The target is a bacterial protein of the DUF3969 family. Its site is a mostly helical surface where acidic side chains lie between hydrophobic patches.

Target sequence: MKISINADDLDQFKFFLNTLLLGGVTALLQKKANIDDIEYLMFGPKSIELLKLIPVEPVYSDLIHQGTEIEDIASLLPGELNNYLESLQEAILHNYQSISLSKQDPVKITLFFDKTEYLVK

Starting nanobody binder: QVQLQESGGGLVQAGGSLRLSCAVSGIISDKYSIYWYRQAPGKQRELVAIITWNGITLYADSAKGRFTISRDNTKNTVYLQMDNLKPEDTAVYYCNAKLLYRRYWGQGTQVTVSS

All structures and effects described here are predictions, and none is measured. Numbering runs sequentially along each chain, not by an antibody scheme.

Initially, the binder's Ser33, Tyr35, Lys98 and Arg103 engage the target's acidic pair Glu69 and Asp72, while binder Leu47 covers target Leu76 and Leu77. Each step starts from the best design so far, called the reference, and only improvements carry forward.

What does K31R do in CDR1? Predicted affinity holds about level, so lysine stays. Either side chain forms a salt bridge with target Asp62.

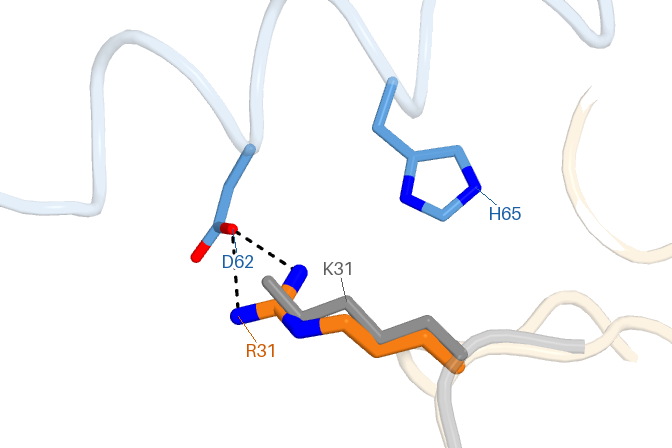
K31R beside target Asp62 and His65, with the old side chain gray, the new one orange and target residues blue. The close-ups each come from a single predicted structure, whose polar contacts are dashed; a bond that most other predictions lack is treated as absent in the text.

How does T52Q fare in CDR2? It is computed to be favorable and joins the reference. Threonine only grazes target Tyr84, whereas glutamine hydrogen-bonds to it and rests against it. The longer reach apparently outweighs packing lost at binder Asn54 and Ile56.

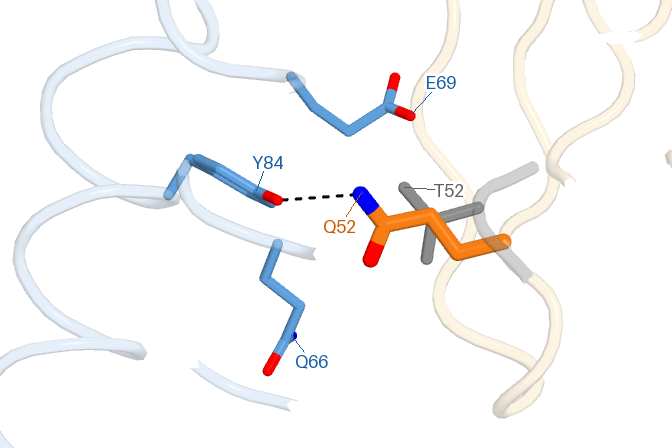
T52Q with target Gln66, Glu69 and Tyr84.

What about Q52R with L100H? Predicted affinity decreases sharply. The reference sets Gln52 against target Tyr84 and Leu100 against target Ile48 and His65, but this variant cannot be placed reliably, so contacts offer no explanation.

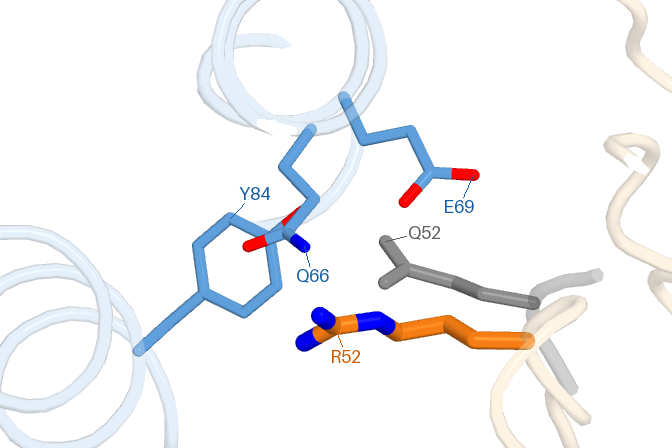
Q52R with target Gln66, Glu69 and Tyr84.

What follows from K31L, Q52T and W53A together? The result is a poorer predicted binder. It gives up the salt bridge to target Asp62, the hydrogen bond to target Tyr84 and tryptophan's broad packing. Any of these losses could contribute.

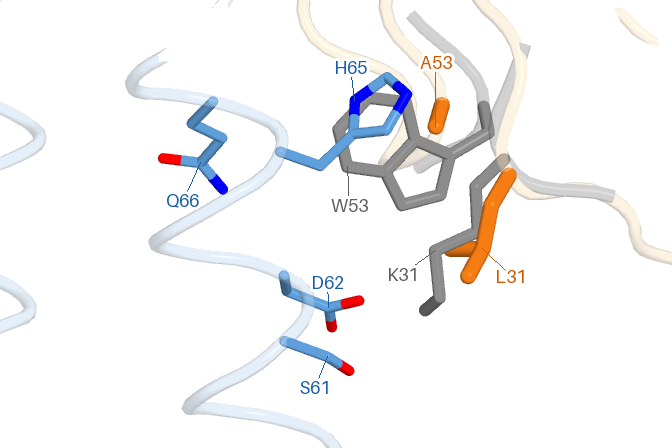
K31L and W53A near target Ser61, Asp62, His65 and Gln66.

Does W53P alone make a difference? Predicted binding hardly changes, and the reference stands. Tryptophan spans target Asp62, His65 and Gln66, while proline keeps only His65. New contacts to that histidine from binder Ser33 and Leu99 may compensate.

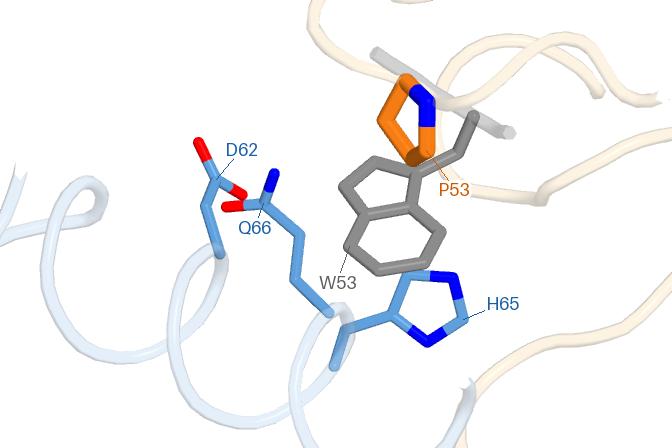
W53P with target Asp62, His65 and Gln66.

How do Y35L and L100G perform together? They are predicted to diminish binding greatly. Leucine cannot make tyrosine's hydrogen bonds to target Glu69 and Asp72, and glycine has no side chain to lay against target Ile48 and His65. Either loss may dominate.

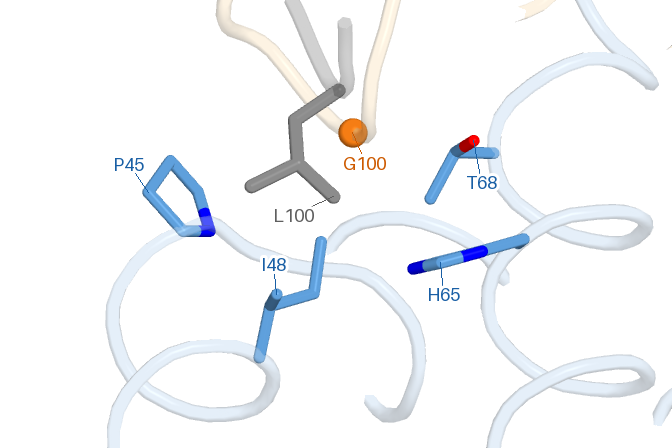
L100G near target Pro45, Ile48, His65 and Thr68.

What happens with S29D and Y32F in CDR1? The pair is computed to be roughly neutral and is dropped. Neither position holds a lasting contact with the target before or after, which probably explains the indifference.

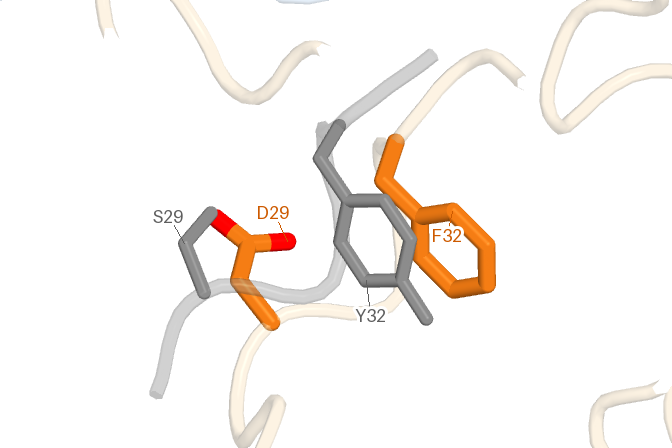
S29D and Y32F, with no target residue near enough to draw.

And if W53P comes with L100V and Y101G in CDR3? Predicted affinity increases, and all three substitutions enter the reference. Binder position 100 shifts from target Ile48 and His65 to Gly44, Pro45 and Thr68, taking over surface that binder Tyr101 vacates on becoming glycine. Proline again meets target His65, while binder Asn54 picks up target Asp62 and Gln66. Smaller residues may let the loops settle differently, though no single substitution can be credited.

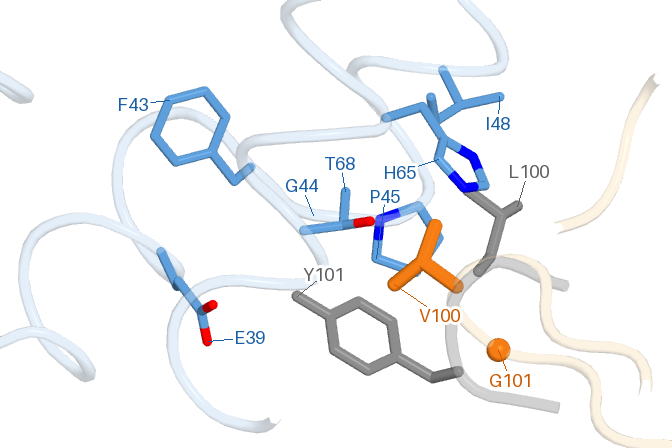
L100V and Y101G among target residues including Gly44, Pro45, Ile48, His65 and Thr68.

Where do S29D and L99H lead? Predicted affinity stays about the same, so neither is kept. Binder Asp29 now forms a salt bridge with target Lys52, while binder His99 makes no lasting contact. Losses elsewhere, including binder Lys98's bridge to target Glu69, may cancel the gain.

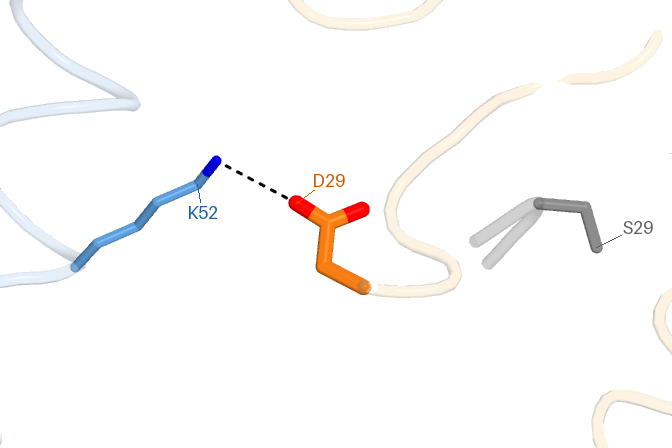
S29D near target Lys52, with the old binder overlaid on the new pose.

What comes of I50L, N54Y and V100D? This design is expected to be a much weaker binder. The new contacts look attractive: leucine meets target Ile73, tyrosine hydrogen-bonds to target Asp62, and aspartate pairs with target Lys52. However, valine's packing around target Pro45 disappears, as does binder Lys98's bridge to target Glu69. A charge may suit position 100 poorly, but this step does not isolate it.

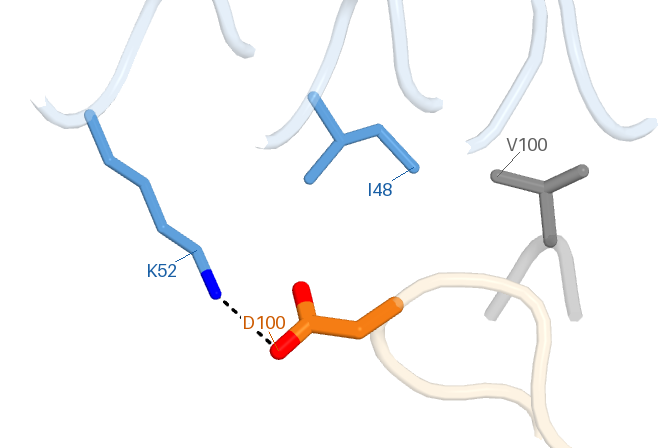
V100D near target Ile48 and Lys52, with the old binder overlaid on the new pose.

How about Y59M with V100M? The pair is computed to be unfavorable. Binder position 59 stays marginal, while Met100 keeps target Pro45 and Thr68 and trades Gly44 for Ile48. Binder Asn54 also comes off target Asp62. These modest shifts leave the cause unclear.

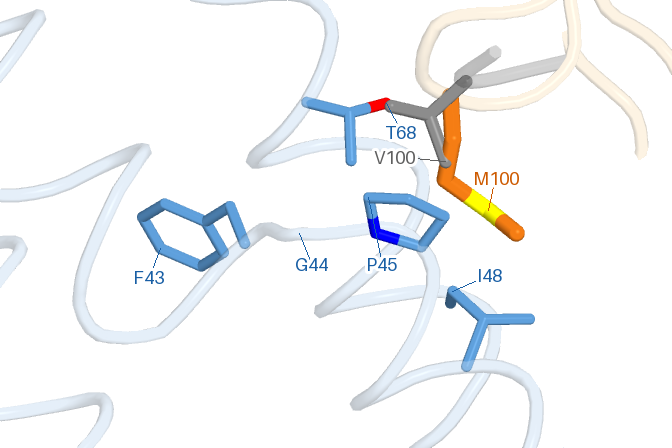
V100M with target Phe43, Gly44, Pro45, Ile48 and Thr68.

What does S33R do beside the acidic pair? Predicted affinity decreases steeply. Serine hydrogen-bonds to target His65 and Glu69, whereas arginine yields no dependable bound arrangement. Despite its complementary charge, it may simply be too large.

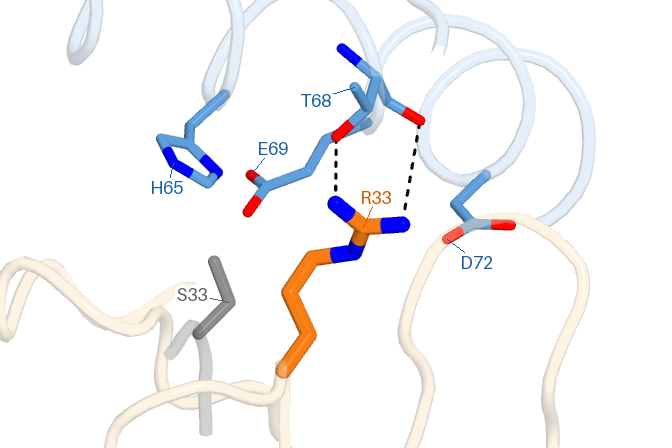
S33R with target His65, Thr68, Glu69 and Asp72.

What does S33T do at the same position? It gives a poorer predicted binder. Threonine keeps serine's hydrogen bonds and presses on target Glu69, but that glutamate loses packing from binder Tyr35 and a hydrogen bond from binder Gln52. Even an extra methyl group seems to crowd the neighbors.

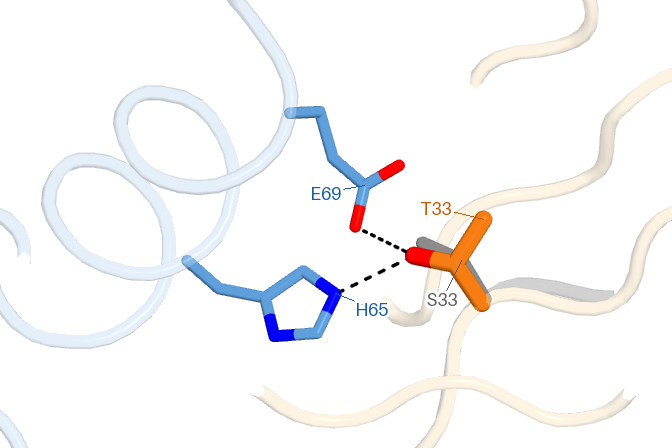
S33T with target His65 and Glu69.

How do S29D and Y32F behave on the present reference? Predicted binding is again essentially unchanged, and they are left out. Aspartate only brushes target Lys52, and either ring merely skims target His65. New salt bridges from binder Asp30 and Lys31 bring no evident benefit.

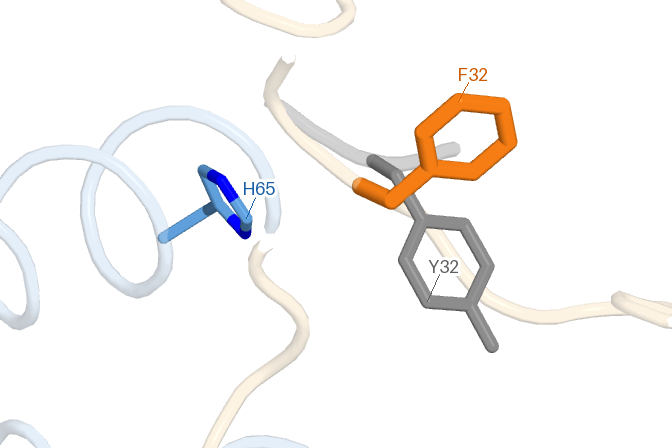
Y32F beside target His65.

What is the effect of K98V with L99G? They are predicted to diminish binding. Valine forfeits lysine's salt bridges to target Glu69 and Asp72 and its hydrogen bond to the backbone of target Thr68. Binder position 99 remains peripheral, so the lost charge is the likelier cause, although glycine could also loosen the loop.

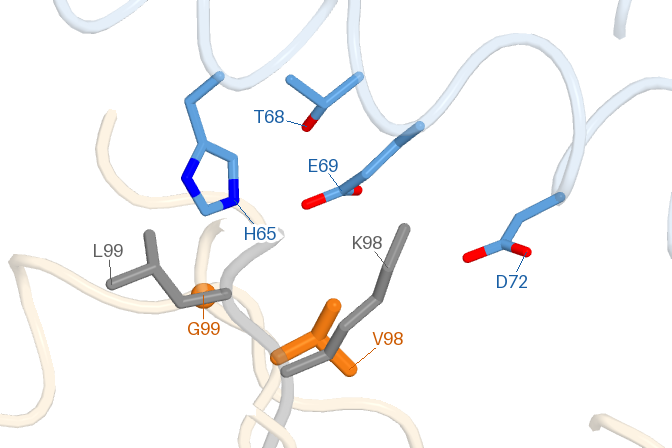
K98V and L99G near target His65, Thr68, Glu69 and Asp72.

How does K31R fare alongside I56T? The design is expected to be a stronger binder and becomes the reference. Isoleucine scarcely reaches target Gln66, but threonine hydrogen-bonds to it, and binder Gln52 now does too. Binder position 31 goes from grazing target His65 to lying near the similarly charged target Lys52, which offers no obvious advantage. The bonds to Gln66 are therefore the more plausible explanation, though I56T is never tested alone.

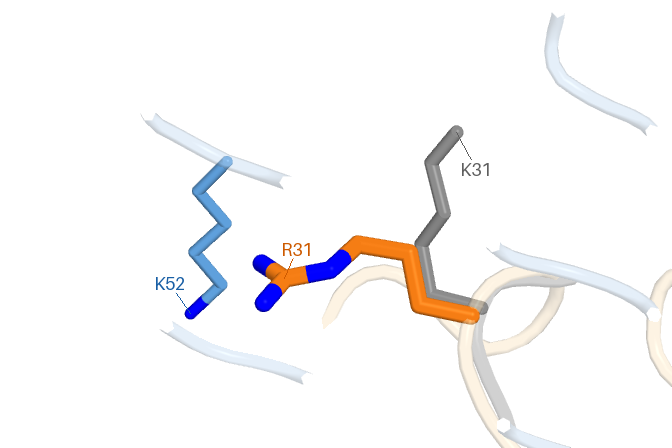
K31R beside target Lys52.

That design is the best overall and a far better predicted binder than the start. It carries K31R, T52Q, W53P, I56T, L100V and Y101G.

Final sequence: QVQLQESGGGLVQAGGSLRLSCAVSGIISDRYSIYWYRQAPGKQRELVAIIQPNGTTLYADSAKGRFTISRDNTKNTVYLQMDNLKPEDTAVYYCNAKLVGRRYWGQGTQVTVSS

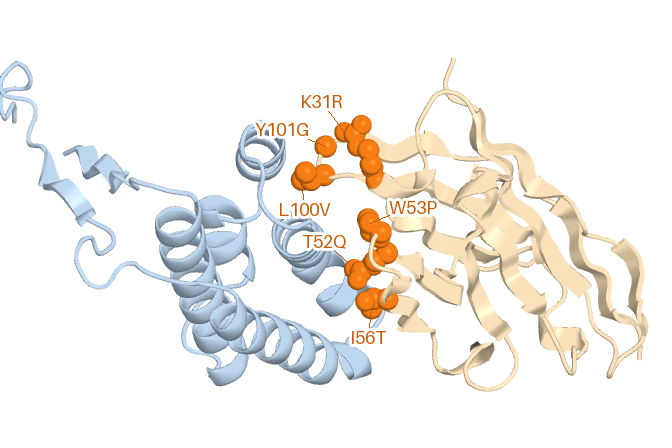
The final complex, with the target pale blue, the binder pale orange and side chains that differ from the start as orange spheres.

Against this target, the predictions favor a polar center with hydrophobic flanks. The target's Glu69 and Asp72 are served by hydrogen-bond donors and positive charges: on the binder, a small serine at 33, tyrosine at 35, lysine at 98 and the never-varied Arg103. Glutamine at binder position 52, the only gain shown in isolation, reaches target Tyr84 and joins binder Thr56 in bonding to target Gln66.

On one flank, binder Leu47 and Leu58, also never varied, cover the patch around target Leu77. On the other, a compact hydrophobic residue at binder position 100 fits target Pro45 and Thr68, in the company of small residues at 53 and 101.

The predictions argue against enlarging binder Ser33. With less certainty, because the substitutions come in groups, they also disfavor removing Tyr35 or Lys98, placing arginine at 52, and putting glycine, histidine, aspartate or methionine at 100. Extra salt bridges at the rim do not by themselves raise predicted affinity.